The target is an IS110 family transposase from Paenibacillus, possibly a single domain of it.

Target sequence: MEPVVGVDVAKGSSVIQAFQKRNEPVGKAIVIEHVASGFEQFTEVLGALQAETGVAPVVVLEATGHYHRALVSCLNRSGYTYYIVNPLPSNRAKGTQFTQS

Starting minibinder: PPMTLEEQKAAERARLDGEEKLVAKNPDGQENIRKQRKLVDEGKVNSKEFTDLKLLLLFQIGESYKAQ

Predicted starting complex, target first:
């Protein structure tokens, strides 16, 4: 199973949780700030998962508003696959949208 | 200004309505949705339990994306 990192994006910070087994979190949820040091911490979590499992993690993020832009920029620079969950009606009432890097 | 509790509950219910469809064929995801709805009704939208369920649901949604 590919590792997954779930990300709940808020204004200025995000809460992240790693998973390596079905429905089983790895460690505690971590708060990262949307600044350089927070994004370094985020990529360190992703890199550690990849080193431990031999497989690149997939990121699933949910955003309210537009606060996810810096995080997505970080993911694009690092080359990780990510999906954006957008449940708001402004996503054309499809219920989901997703983007791959 | 910060959202009122009722505004936050409405926003969380709208999110859950959309995400429920993404886990329609995942019984664990459906149970997660039910747990979150209960916590929203109880006003526990800032609790650690609620945050943990939101993050777990993102994993469960991701399973659907990776399944094809």

Every structure and outcome here is a computed prediction, and none is a measurement.

Which label fits Lys66Arg, in helix 3 of the starting binder: beneficial, detrimental or neutral?

Result: Detrimental, with a large predicted loss. Lys66 forms a salt bridge with target Glu2, whereas arginine only rests against it. Binder Leu55 and Leu58 also lose target Val7 and Val85, respectively. The charge is conserved, so the bulkier tip may be unsettling the helix, though these changes hardly explain so large a drop. The starting design remains the current lead.

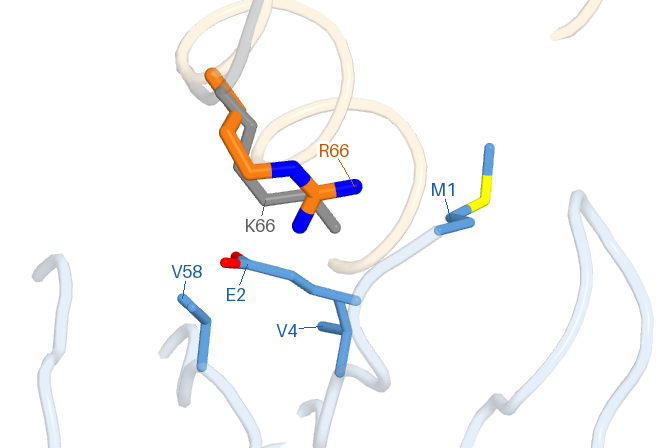
Lys66Arg near target Glu2, with the old side chain gray, the new one orange and target residues blue. Throughout, dashed lines are the polar contacts of just the one model drawn; some don't hold up in repeat predictions, and the text doesn't count them.

Would Leu58Ser/Gln60Ser, both in helix 3, make the binder better?

Result: Probably not; it looks far worse. Leu58 covers target Gly6, Val7, Val60, Glu62 and Val85, all on strands, while serine reaches only Val60. Binder position 60 trades its hydrogen bond to target Asn23 for one to Arg22. Lost hydrophobic burial is a plausible cause, but the two substitutions cannot be separated.

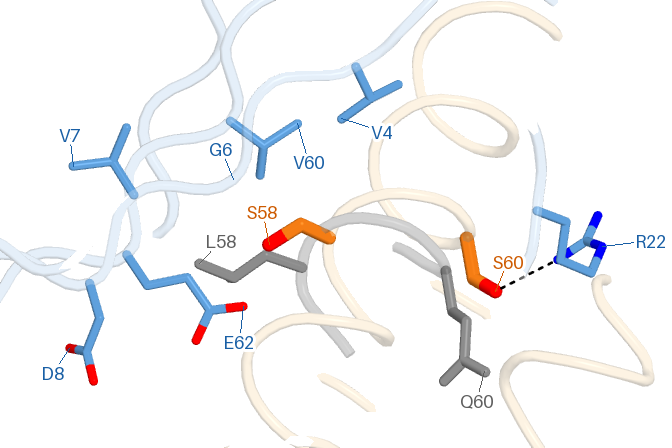
Leu58Ser/Gln60Ser with target Val7, Arg22, Val60 and Glu62.

Does the helix 3 variant Leu56Ile outperform the current lead?

Result: No, it is predicted to underperform badly. Leu56 lies against target Phe19 and Asn23, but the isoleucine design cannot be placed reliably on the target. Branching next to the backbone may suit this helical position poorly.

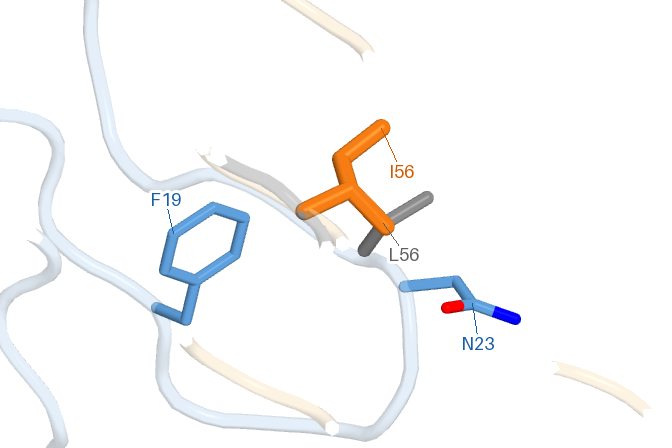
Leu56Ile beside target Phe19 and Asn23.

Would you keep or drop Lys54Tyr, also in helix 3?

Result: Drop it; predicted binding suffers greatly. Lys54 makes a salt bridge with target Asp8, which a neutral aromatic ring cannot reproduce. That loss may be responsible, although the modelled complex is too uncertain to show where tyrosine sits.

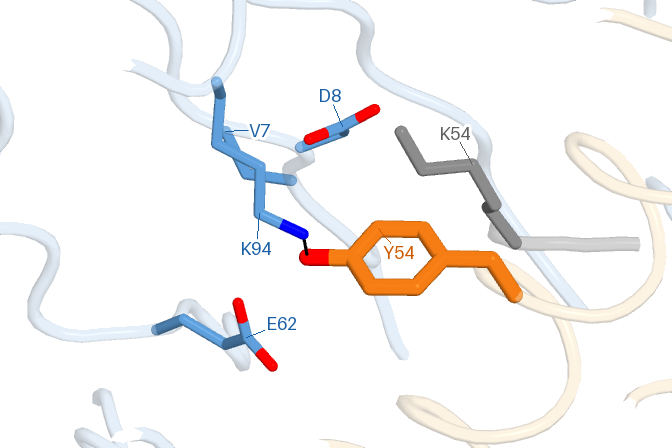
Lys54Tyr with target Asp8 and Glu62.

In which direction, if any, does Leu56Lys move binding?

Result: Sharply downward, in the prediction. Lysine retains leucine's contacts with target Phe19 and Asn23, but binder Glu63 loses its salt bridge to target Arg22, and binder Phe59 loses target Met1. A positive charge may be unwelcome beside the target loop that carries Lys21 and Arg22.

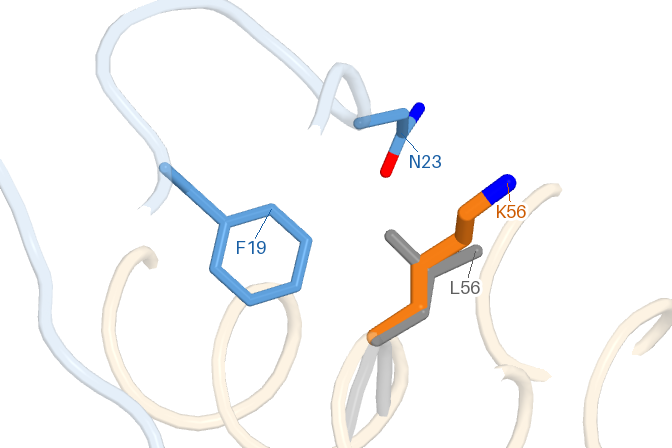
Leu56Lys beside target Phe19 and Asn23.

Claim: Leu55Tyr/Phe59His, in helix 3, binds better than the current lead. Agree or disagree?

Result: Disagree; it is expected to bind far worse. Leu55 sits on target Val7, Val15 and Gln17, and Phe59 spans target Met1, Val4, Phe19, Arg22 and Asn23. The variant yields no trustworthy arrangement. Tyrosine may be too bulky for leucine's place, but either substitution could be responsible.

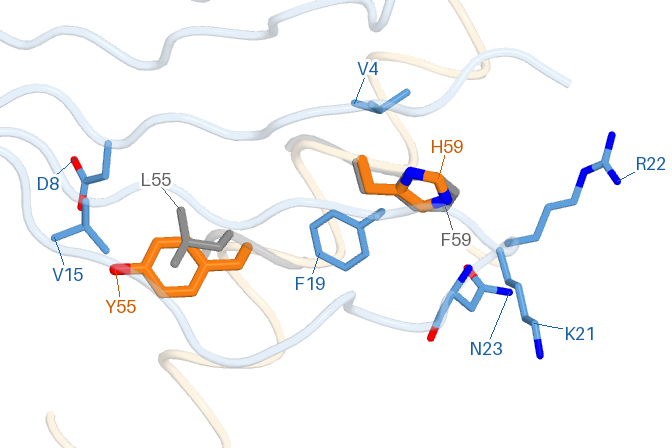
Leu55Tyr/Phe59His with target Val4, Val15, Phe19 and Asn23.

Is Phe59Glu beneficial, detrimental or neutral?

Result: Beneficial, as modelled. Glutamate gives up target Met1 and Arg22, still meets Val4 and Phe19, and adds a hydrogen bond to the backbone of Asn23. Its carbon stem seems to supply enough packing while its tip satisfies the positively charged loop. Binder Lys66 loses its salt bridge to target Glu2, so that pairing appears dispensable. This design becomes the current lead.

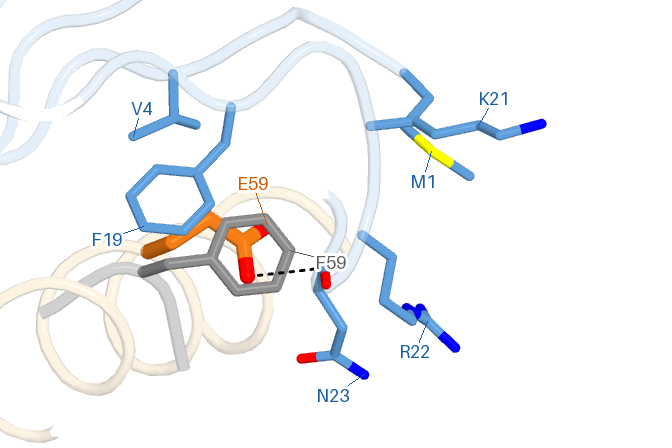
Phe59Glu with target Val4, Phe19, Arg22 and Asn23.

Would Asp28Phe, in helix 2, improve the binder?

Result: Probably not; it looks unchanged. Aspartate hydrogen-bonds to target Asn23, which phenylalanine merely grazes, and binder Glu59 picks up a contact with target Arg22. The lost hydrogen bond apparently matters little. The lead keeps Asp28.

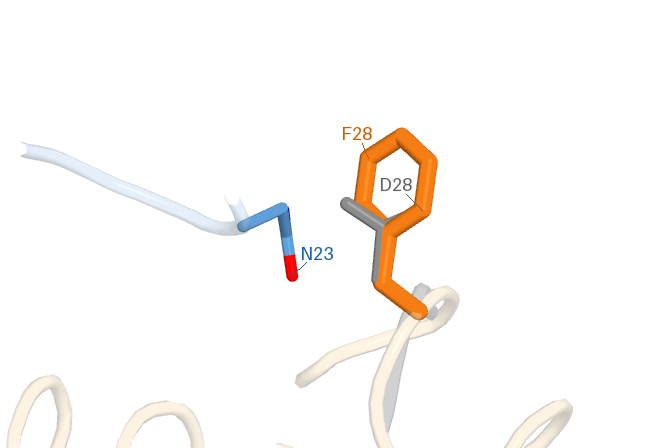
Asp28Phe next to target Asn23.

Does Pro1Ser/Gly62Tyr, at the binder's N-terminus and in helix 3, outperform the current lead?

Result: Yes, it is predicted to outperform. Neither proline nor serine makes lasting contact with the target. Gly62 only brushes target Val60, whereas tyrosine lies against target Glu2, Val4, Val58, Val60 and Tyr83 and hydrogen-bonds to Glu2, which binder Lys66 now releases. Filling this largely hydrophobic space is the likely explanation, although tyrosine is not tested alone. Both substitutions join Phe59Glu in the current lead.

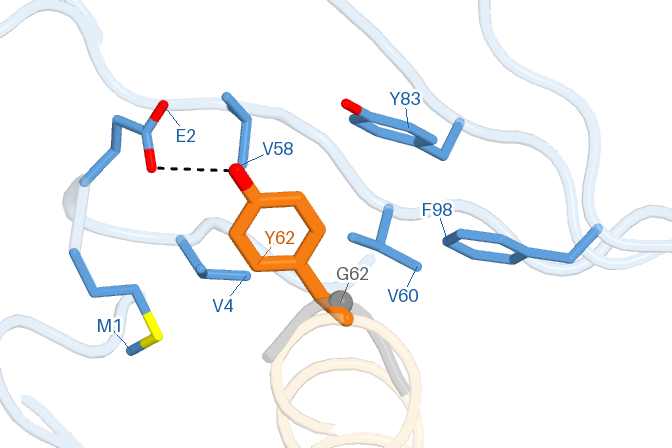
Gly62Tyr among target Glu2, Val4, Val58, Val60 and Tyr83.

Would you keep Leu56Gln or drop it?

Result: Either way; predicted binding hardly shifts. Glutamine holds on to target Phe19 but loses Asn23. Unlike isoleucine and lysine, it is both uncharged and unbranched near the backbone, which may explain the tolerance, though those were tried in an earlier lead. Leu56 stays.

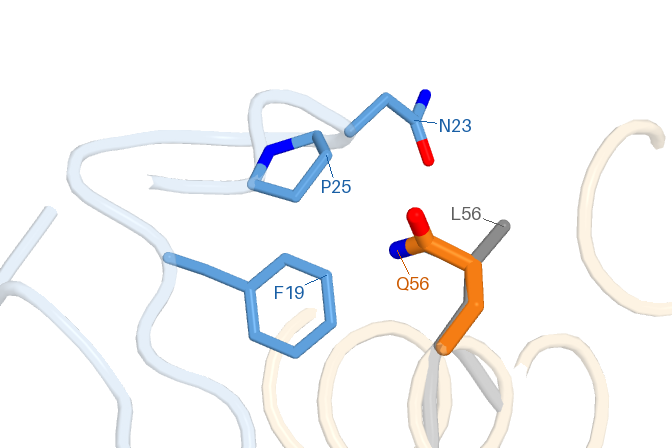
Leu56Gln with target Phe19 and Asn23.

Which way, if at all, does Asp28Asn shift binding?

Result: No directional change is predicted. Asparagine still touches target Asn23 but lacks aspartate's hydrogen bond. As with phenylalanine, neither that bond nor the negative charge seems necessary. The lead is unchanged.

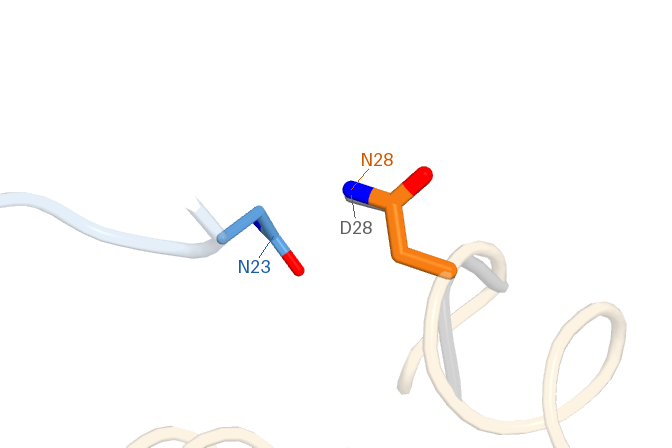
Asp28Asn next to target Asn23.

Claim: Arg15Met/Tyr65His, in helices 1 and 3, is a better binder than the current lead. Agree or disagree?

Result: Disagree; it is computed to be about equal. Arg15 touches target Glu62, while methionine moves to target Pro87 and Leu88. Histidine preserves tyrosine's contacts with target Tyr83 and Phe98. One ring may simply stand in for another, and methionine's new contacts may offset the old. Neither is carried forward.

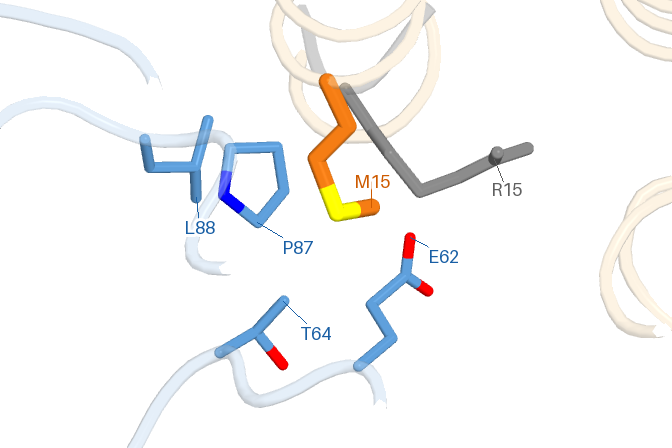
Arg15Met with target Glu62, Pro87 and Leu88.

Is Asn26Val/Ile61Gln, in a binder loop and helix 3, beneficial, detrimental or neutral?

Result: Strongly detrimental, by prediction. Asn26 skims target Arg22, and valine has no steady partner. Ile61 contacts target Val85 and Phe98, but glutamine keeps only Phe98. Binder Arg15 and Glu19 also lose target Glu62 and Val85, respectively. A long polar side chain may fit this hydrophobic patch poorly, or valine may distort the binder's loop; the pair leaves this open.

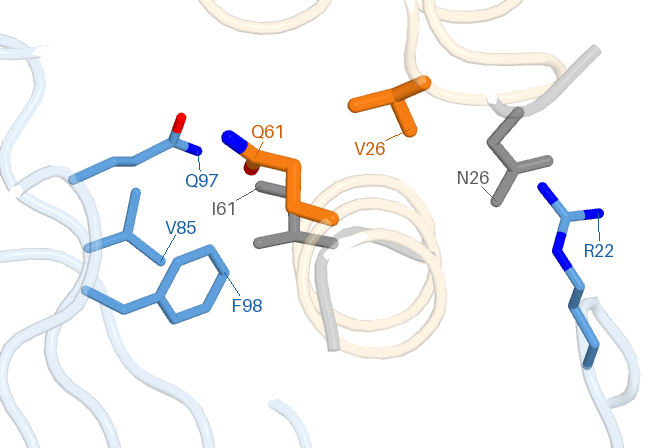
Asn26Val/Ile61Gln with target Arg22, Val85 and Phe98.

Would Asp28Asn/Thr51Val, in helices 2 and 3, make the binder better?

Result: Probably not; it looks much the same. Asparagine again forfeits the hydrogen bond to target Asn23, now scarcely reaching it. Threonine and valine are similar in shape and both only graze target Val15, so the extra hydrophobicity probably buries little. The current lead stands.

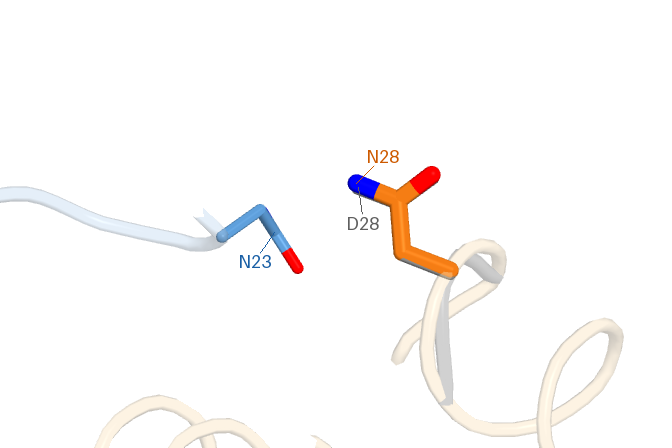
Asp28Asn beside target Asn23.

Does Leu55Arg outperform the current lead?

Result: No, it is expected to underperform. In the lead, Leu55 nestles against target Gly6, Val7, Asp8, Val15 and Gln17. Arginine gains a salt bridge with Asp8 but loses Gly6 and Val7. Close nonpolar contact with the strand seems worth more than another charge pair with an aspartate that binder Lys54 already engages.

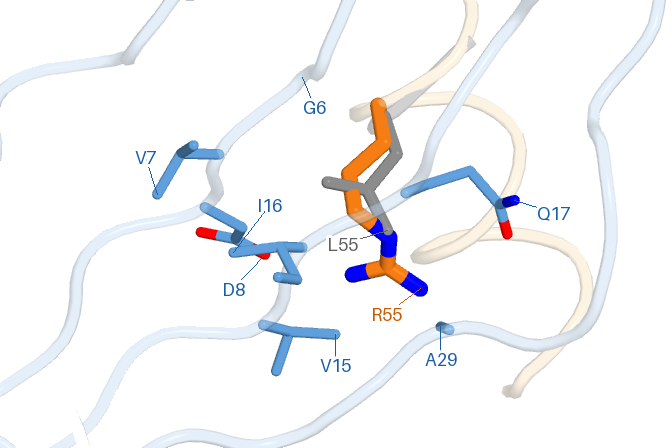
Leu55Arg with target Gly6, Val7, Asp8, Val15 and Gln17.

Would you keep or drop Ile61Thr?

Result: Either way; modelled binding stays level. Threonine retains target Phe98 and loses Val85, while binder Leu22 gains a contact with Phe98. Glutamine lost Val85 too, so that loss alone is unlikely to explain the drop with Asn26Val/Ile61Gln. The lead retains Ile61.

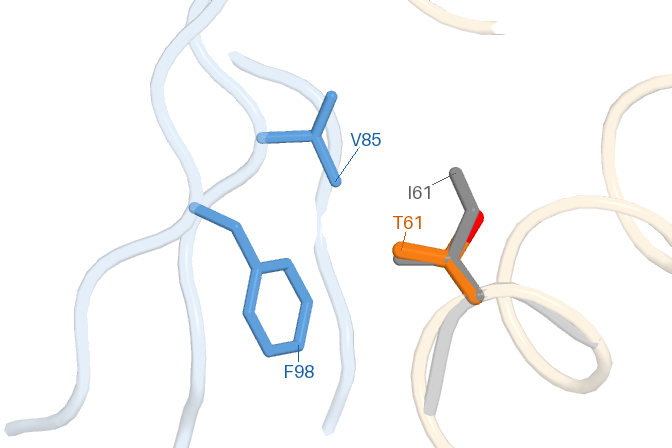
Ile61Thr with target Val85 and Phe98.

The best design overall carries Pro1Ser/Phe59Glu/Gly62Tyr. It is predicted to bind far better than the starting binder, and its interface is modelled with confidence.

Final sequence: SPMTLEEQKAAERARLDGEEKLVAKNPDGQENIRKQRKLVDEGKVNSKEFTDLKLLLLEQIYESYKAQ

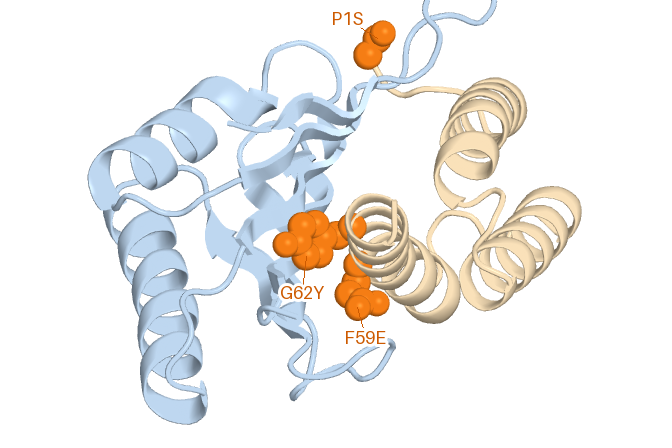
The final complex, with the target pale blue, the binder pale orange and side chains that differ from the start as orange spheres.

The predictions favor a binder that lays helix 3 across the target's strands, with nonpolar side chains at the center and polar partners around them. They favor leucine at binder position 55, over target Gly6, Val7 and Val15, and lysine at 54, opposite target Asp8. Glutamate at binder position 59 bridges target Val4 and Phe19 to the Asn23 backbone. On evidence from paired substitutions only, they also favor leucine at 58 and tyrosine at 62, covering the surface around target Val60, with the tyrosine bonding to target Glu2.

Binder position 56 accepts leucine or glutamine against target Phe19, and 61 accepts isoleucine or threonine against target Phe98. Position 28 is permissive, and the changes tried at 15, 51 and 65 bring no predicted gain. The predictions argue against tyrosine at 54, arginine at 55 or 66, and isoleucine or lysine at 56, as well as the combinations Leu58Ser/Gln60Ser, Leu55Tyr/Phe59His and Asn26Val/Ile61Gln.